The target is a metal-binding protein from Roseobacteraceae, and the binder is a helical minibinder of 69 residues.

Target sequence: MHKRHFLIATASFLVVRPALAAGTSTLKVAKSPTCGCCTAWVEQMREAGFAVDTQDVDQDTLYALKDRLGITPDLEGCHTATIGDYFIEGHVPAEDIRRLLANATEARGIAVPGMPMGSPGMDMGGAREAYDVVLVLKDGSTQVFARHS

Starting binder: LLEYWFDFTYNWNKRRIKKSKRMSKKTKKMLMKEADKIYRLAKKYMNSPKIMKVKEKMKRLMKEIIRLA

In silico complex, binder last:
Amino acid sequence: MHKRHFLIATASFLVVRPALAAGTSTLKVAKSPTCGCCTAWVEQMREAGFAVDTQDVDQDTLYALKDRLGITPDLEGCHTATIGDYFIEGHVPAEDIRRLLANATEARGIAVPGMPMGSPGMDMGGAREAYDVVLVLKDGSTQVFARHS
Amino acid sequence: LLEYWFDFTYNWNKRRIKKSKRMSKKTKKMLMKEADKIYRLAKKYMNSPKIMKVKEKMKRLMKEIIRLA
Repeated sequence: MHKRHFLIATASFLVVRPALAAGTSTLKVAKSPTCGCCTAWVEQMREAGFAVDTQDVDQDTLYALKDRLGITPDLEGCHTATIGDYFIEGHVPAEDIRRLLANATEARGIAVPGMPMGSPGMDMGGAREAYDVVLVLKDGSTQVFARHS
Repeated sequence: LLEYWFDFTYNWNKRRIKKSKRMSKKTKKMLMKEADKIYRLAKKYMNSPKIMKVKEKMKRLMKEIIRLA
């Protein structure tokens, strides 16, 4: 009576399994150990509700990762993340990551090239640069995913 | 934050120069030397108001590298 009924029919088991299977959206972040703006970006992603795993790597390892992911030099940011099958390159706003995931957009990933002032983790107390989030398609072509100003 | 911006932008400039298929070896050598020069100035003047002038020099070099790559 006790074992079989508790094993078969607990709502808490189902809650645990759907949450574990469906809800793991972990950003895996490779960054330099000395990158303060990378750390600030990571904290903003956590505040937005992402689970974030970080790994400090040397610069050659980071560039090798970018090359392997198909992140061309013109797209590079200071850190490189993955979530599911997507890359998230540089200081990408959390809202754009969520939209990418919600739409299941067919792409390699999204990027914010460089370190634009005012992008997430680059808050310098007033000065903002306009920047785009770039969508990188499976064939390597690009288009604008979001505009920020 | 500004020190890391210089570190990133210096390395980013060098990667674009290195990866360019359009630039001659002579042009690459010239631009590498200019990038190194500006980076040395950034290290020297990091805590001076002159750093903003050095930042503008780095941004101009970055635009030229993008144009030539």

The site is made mostly of target loops, around Thr34 to Cys37, Pro73 to Cys78 and a methionine-rich stretch from Pro113 to Met124. The starting binder lays its first helix across them. All structures and binding effects here come from structure prediction, with nothing measured at the bench. Each candidate is built on and compared with the baseline, the best design so far.

## Candidate 1: L1M+K19R

In the L1M+K19R variant, predicted recognition of the target is about equal to the baseline's. At the binder's tip, Leu1 rests against target Cys37, Met122 and Met124, whereas Met1 only grazes Met124. In the first helix, Arg19 keeps the lysine's contact with target Pro73 and adds a salt bridge to Asp67. Loss and gain may cancel, and neither change is kept.

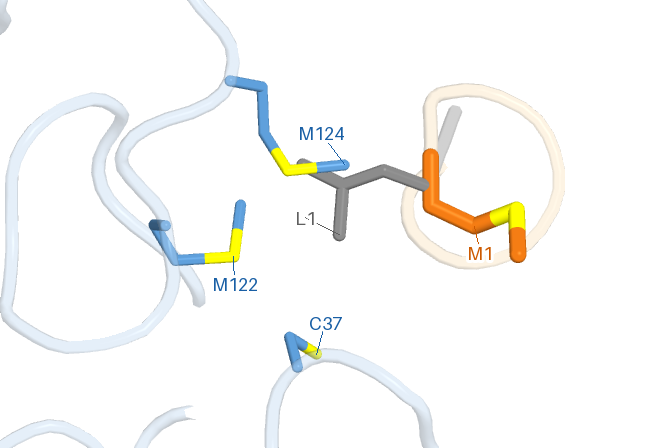
L1M with target Cys37, Met122 and Met124, showing the old side chain in gray, the new in orange and target residues in blue. In every panel, a dashed line is a polar contact in that particular model; only those that persist from model to model count as bonds in the text.

## Candidate 2: Y4E

For binding to the target, Y4E is predicted to be beneficial. Binder Tyr4, early in the first helix, lies against target Thr34, Cys35, Cys37 and Met115. Glu4 trades that packing for hydrogen bonds to the backbone of target Gly36 and Cys37. A slim carboxylate, able to accept bonds from backbone amides, plausibly fits here better than a bulky ring. Y4E enters the baseline.

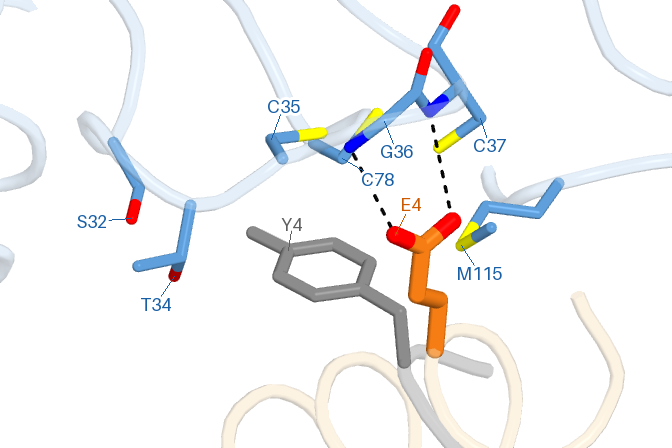
Y4E beside target Thr34, Cys35, Gly36, Cys37 and Met115.

## Candidate 3: E4A+N11Q

Annotation for E4A+N11Q: predicted to be affinity-neutral. Binder Ala4 loses the glutamate's hydrogen bonds and only brushes target Met115, while binder position 11 goes from faint contact with target Tyr63 to a hydrogen bond through its own backbone. Either that bond compensates, or much of the benefit of Y4E lies in removing the ring. The baseline stands.

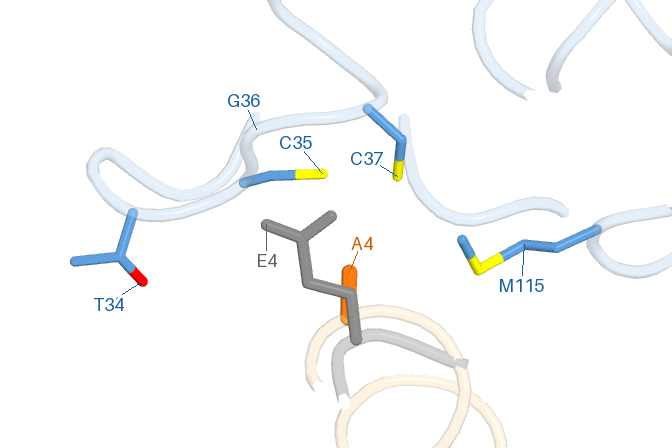
E4A beside target Gly36, Cys37 and Met115.

## Candidate 4: K19I+K55T

In the K19I+K55T variant, modelled recognition is greatly improved over the baseline. Binder Ile19 stays on target Pro73 but lacks the salt bridge to Asp67 that Lys19 makes in this baseline. Position 55, in the binder's third helix, skims target Met117 before and after.

Elsewhere, binder Leu2 gains target Met124, and binder Trp5 gains target Met122 and a hydrogen bond to the Met115 backbone, while binder Arg15 loses its bridge to target Asp67. A nonpolar partner for the proline may help the helix settle, though neither change is tested alone. Both carry forward.

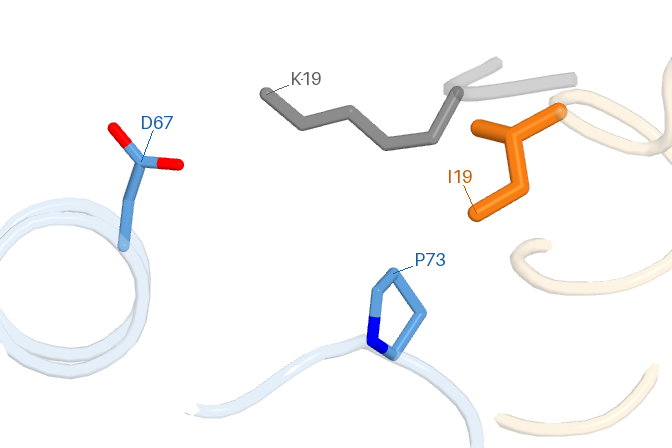
K19I with target Asp67 and Pro73.

## Candidate 5: E4Y+R16K

For binding, E4Y+R16K is computed to be strongly detrimental. Restoring binder Tyr4 replaces the backbone hydrogen bonds with packing against target Cys35, Cys37 and Met115. Binder position 16 hardly reaches target Pro73 and Asp74 as either arginine or lysine. Given candidate 2, the tyrosine is the likelier cause. Neither change is kept.

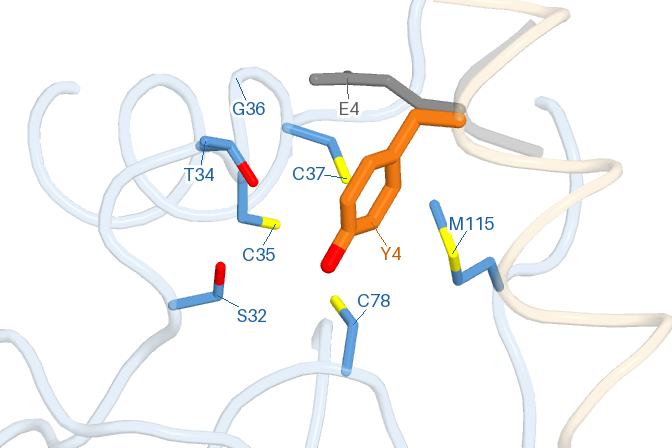
E4Y near target Cys35, Gly36, Cys37 and Met115.

## Candidate 6: E4K+K59R

Annotation for E4K+K59R: predicted to be sharply affinity-reducing. Binder Lys4 touches target Gly36 and Cys37, but its amine cannot accept their backbone hydrogen bonds. In the third helix, Arg59 keeps target Met117 and adds Glu129. Binder Trp12 also moves its hydrogen bond from the backbone of target Pro73 to that of Glu76 and leaves Pro113 and Gly114, which may add to the cost. The pair is dropped.

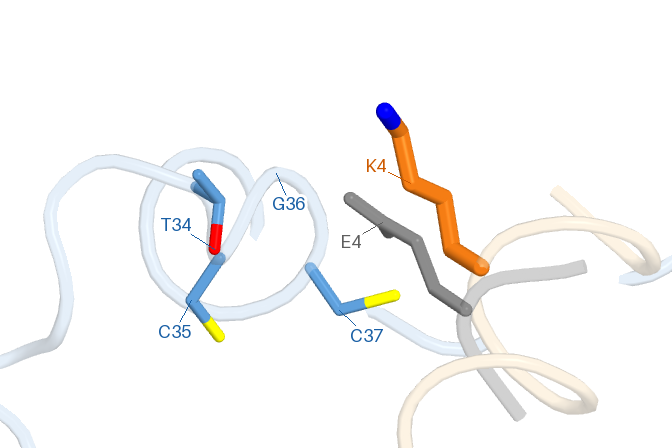
E4K with target Thr34, Cys35, Gly36 and Cys37.

## Candidate 7: L2V+F8L

In the L2V+F8L variant, predicted recognition is far poorer than in the baseline. Beforehand, binder Leu2 contacts target Met124, and binder Phe8 covers target Gly77, Cys78, Gly114 and Met115. The variant cannot be placed reliably, so its contacts are unknown. Leucine may be a poor substitute for a flat ring over glycines, but Val2 could also contribute. The baseline stays.

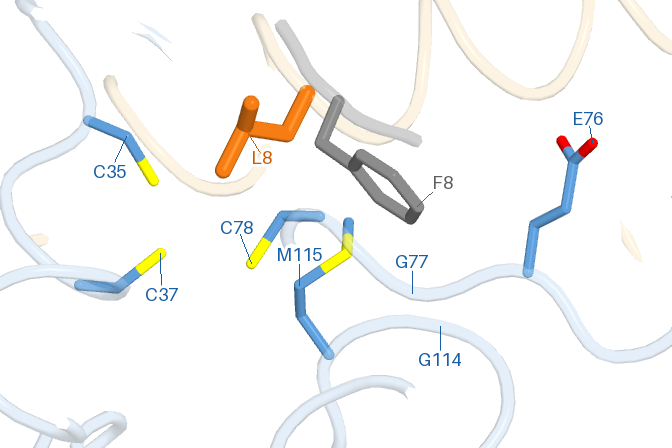
F8L with target Gly77, Cys78, Gly114 and Met115.

## Candidate 8: L2V+R15M

For binding to the target, L2V+R15M is expected to be highly detrimental. Binder Arg15 lies against target Tyr63 and forms a salt bridge with Glu76, which uncharged methionine cannot do. Again no trustworthy placement emerges. Since L2V is shared with candidate 7, it could underlie both results. Neither change carries forward.

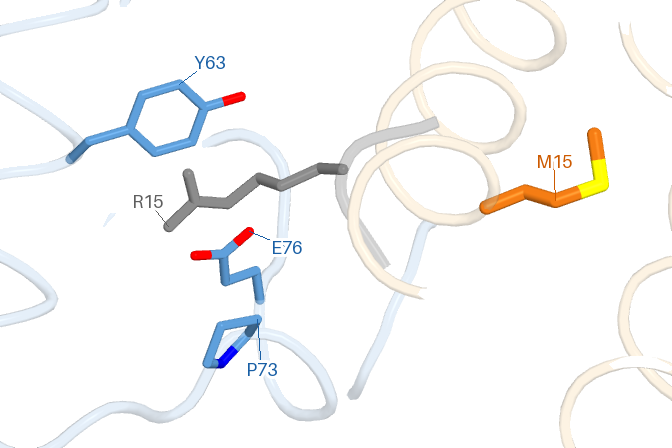
R15M, with the variant laid onto the earlier design's pose, beside target Tyr63, Pro73 and Glu76.

## Candidate 9: I66L

Annotation for I66L: computed to be affinity-neutral. Neither side chain at this position in the binder's third helix contacts the target consistently, which fits the lack of effect. Binder Trp12 picks up target Asp74 without evident benefit, and Ile66 stays.

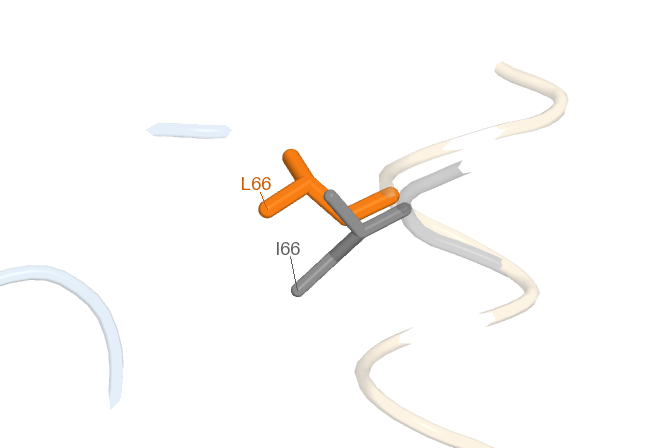
I66L, with no target residue close enough to draw.

## Candidate 10: R16M+I19H

In the R16M+I19H variant, predicted recognition is improved over the baseline. Binder Met16 settles against target Asp74, where arginine only skims Pro73 and Asp74. Binder His19 takes over the isoleucine's contact with target Pro73. Closer packing by methionine, or a ring facing the proline, could explain the gain, and the two are not separated. Both join the baseline.

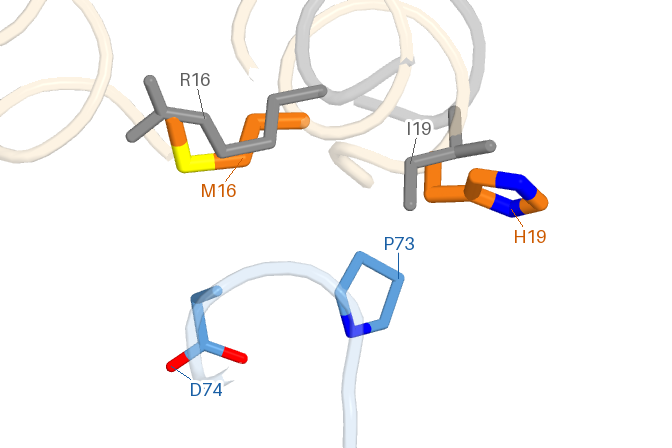
R16M+I19H with target Pro73 and Asp74.

## Candidate 11: I66L

For binding, I66L on the new baseline is predicted to be neutral. Unlike Ile66, binder Leu66 now reaches target Asp74, and binder Met16 adds target Pro73. These extra contacts bring no clear advantage, so the change is left out.

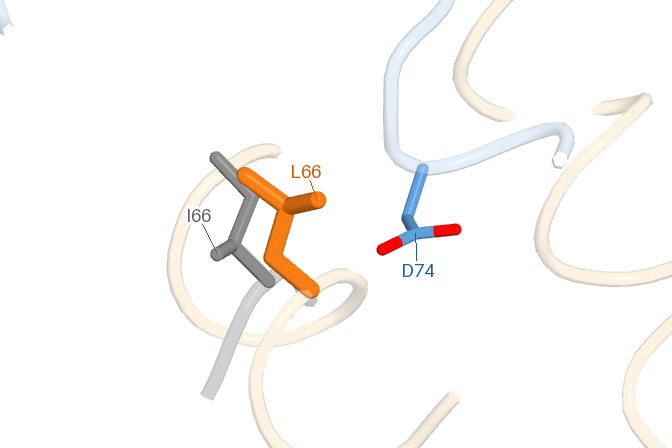
I66L with target Asp74.

## Candidate 12: L1V+F8R

Annotation for L1V+F8R: modelled as strongly affinity-reducing. The shorter binder Val1 keeps target Met124 but loses Cys37 and Met122. Binder Arg8 touches target Cys35, Cys78 and Met115, leaving Gly77 and Gly114. Thinner packing and a charge in a largely nonpolar patch probably both hurt. The baseline holds.

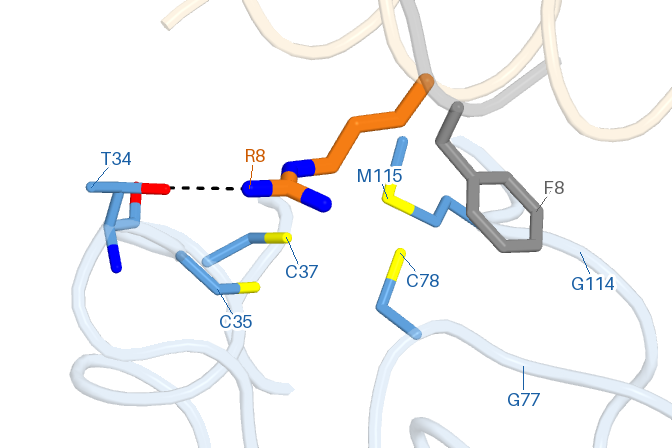
F8R among target Cys35, Gly77, Cys78, Gly114 and Met115.

## Candidate 13: E4W+F8Y

In the E4W+F8Y variant, computed recognition is much poorer than in the baseline. Binder Trp4 gives up the bonds to target Gly36 and Cys37 for one to the Thr34 backbone, and packs much as tyrosine does there. Binder Tyr8 retains the phenylalanine's contacts and adds hydrogen bonds to the backbone of target Glu76 and Gly77. Contacts alone do not explain so large a drop; bulk at position 4 or the cost of burying a hydroxyl might. Both changes are dropped.

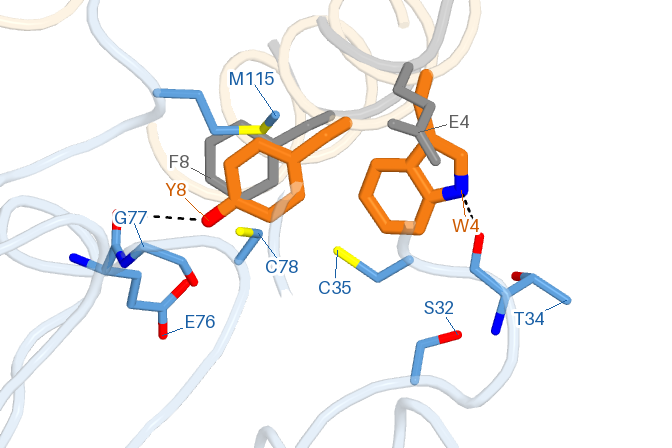
E4W+F8Y with target Thr34, Cys35, Glu76, Gly77, Cys78 and Met115.

## Candidate 14: W5Y+F8H

For binding to the target, W5Y+F8H is predicted to be severely detrimental. Binder Trp5 bonds to the backbone of target Met115 and lies against Met115, Met117 and Met122, whereas Tyr5 keeps only Met117. Binder His8 holds target Cys78 and Met115 but loses both glycines. The smaller, more polar rings seem to cover this surface less well, and neither is kept.

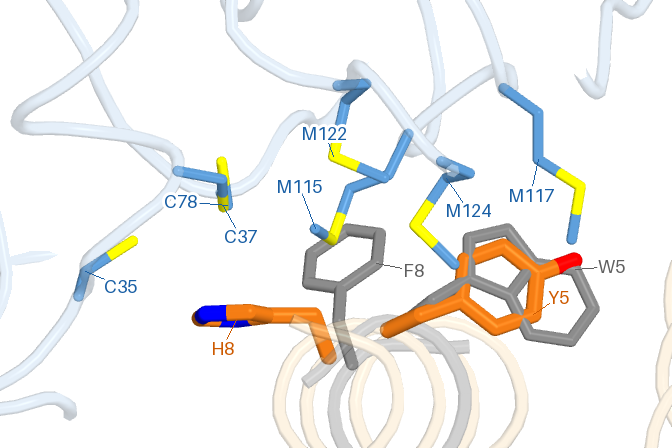
W5Y+F8H with target Cys78, Met115, Met117 and Met122.

## Candidate 15: F8D+R15P

Annotation for F8D+R15P: expected to be heavily affinity-reducing. Binder Asp8 leaves the phenylalanine's patch and bonds to the backbone of target Cys37. Binder Pro15 touches target Gln59 and Tyr63, loses the Glu76 salt bridge and may distort its own helix. The binder shifts, pulling Leu1 off target Cys37 and Met122, and Leu2 off target Met124. New contacts from binder Trp5, Thr9 and Trp12 apparently fail to compensate. The baseline is unchanged.

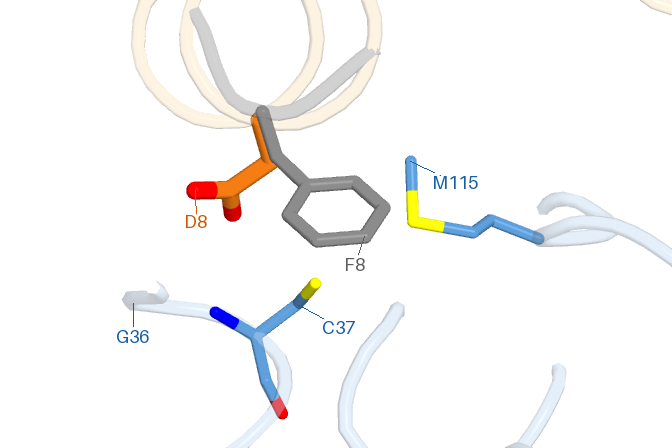
F8D, with the old binder laid onto the new pose, beside target Gly36, Cys37 and Met115.

## Candidate 16: F8V+W12R

In the F8V+W12R variant, predicted recognition falls far below the baseline's. Binder Val8 reaches target Cys78 and Met115 but neither glycine. Binder Arg12 preserves the tryptophan's packing against target Pro113 and Gly114, while bonding to the backbone of Asp74 and Glu76 instead of Pro73. Losing either aromatic side chain could be responsible, and both changes are set aside.

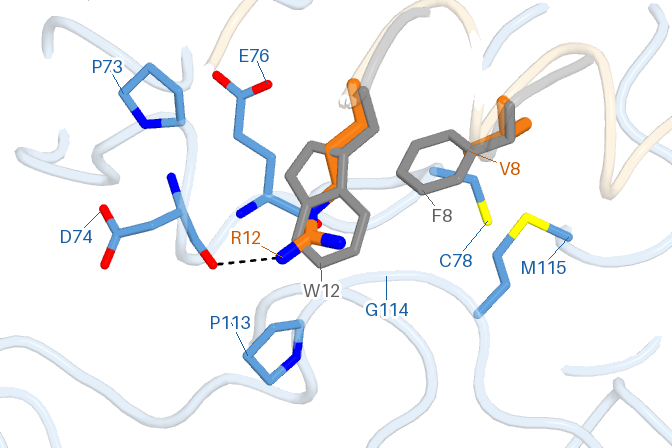
F8V+W12R with target Pro73, Asp74, Glu76, Cys78, Pro113, Gly114 and Met115.

## The best design and what the predictions favor

Candidate 10 is best overall. It differs from the start by Y4E+R16M+K19H+K55T and is predicted to bind far better, with a confidently modelled interface.

Final binder: LLEEWFDFTYNWNKRMIKHSKRMSKKTKKMLMKEADKIYRLAKKYMNSPKIMKVTEKMKRLMKEIIRLA

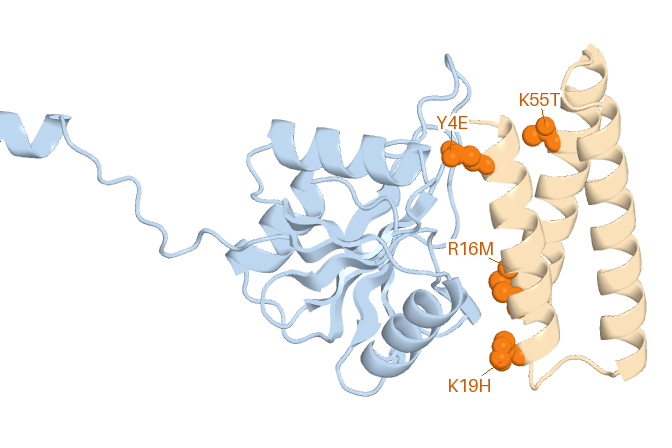
The whole final complex, with the target pale blue, the binder pale orange and side chains that differ from the start as orange spheres.

The predictions favor an interface carried by the binder's first helix. Its nonpolar Leu1, Leu2 and Trp5 cover the target's methionines, its Phe8 spans target Gly77 and Gly114, and its Trp12 rests on target Pro113. Both tryptophans also bond to the target backbone. Every candidate replacing binder Phe8 fares far worse, although each carries a second change.

At binder position 4, they favor glutamate facing the backbone of target Gly36 and Cys37, with alanine tolerated alongside N11Q. Near target Pro73 and Asp74, they prefer binder Met16 and His19 to the original basic residues. Positive charge is retained where binder Arg15 pairs with target Glu76 and binder Lys59 with target Glu129.

They argue against bulky or positive side chains at binder position 4, smaller or more polar ones at position 8 and, less certainly, shortening the leading leucines or putting proline in the first helix.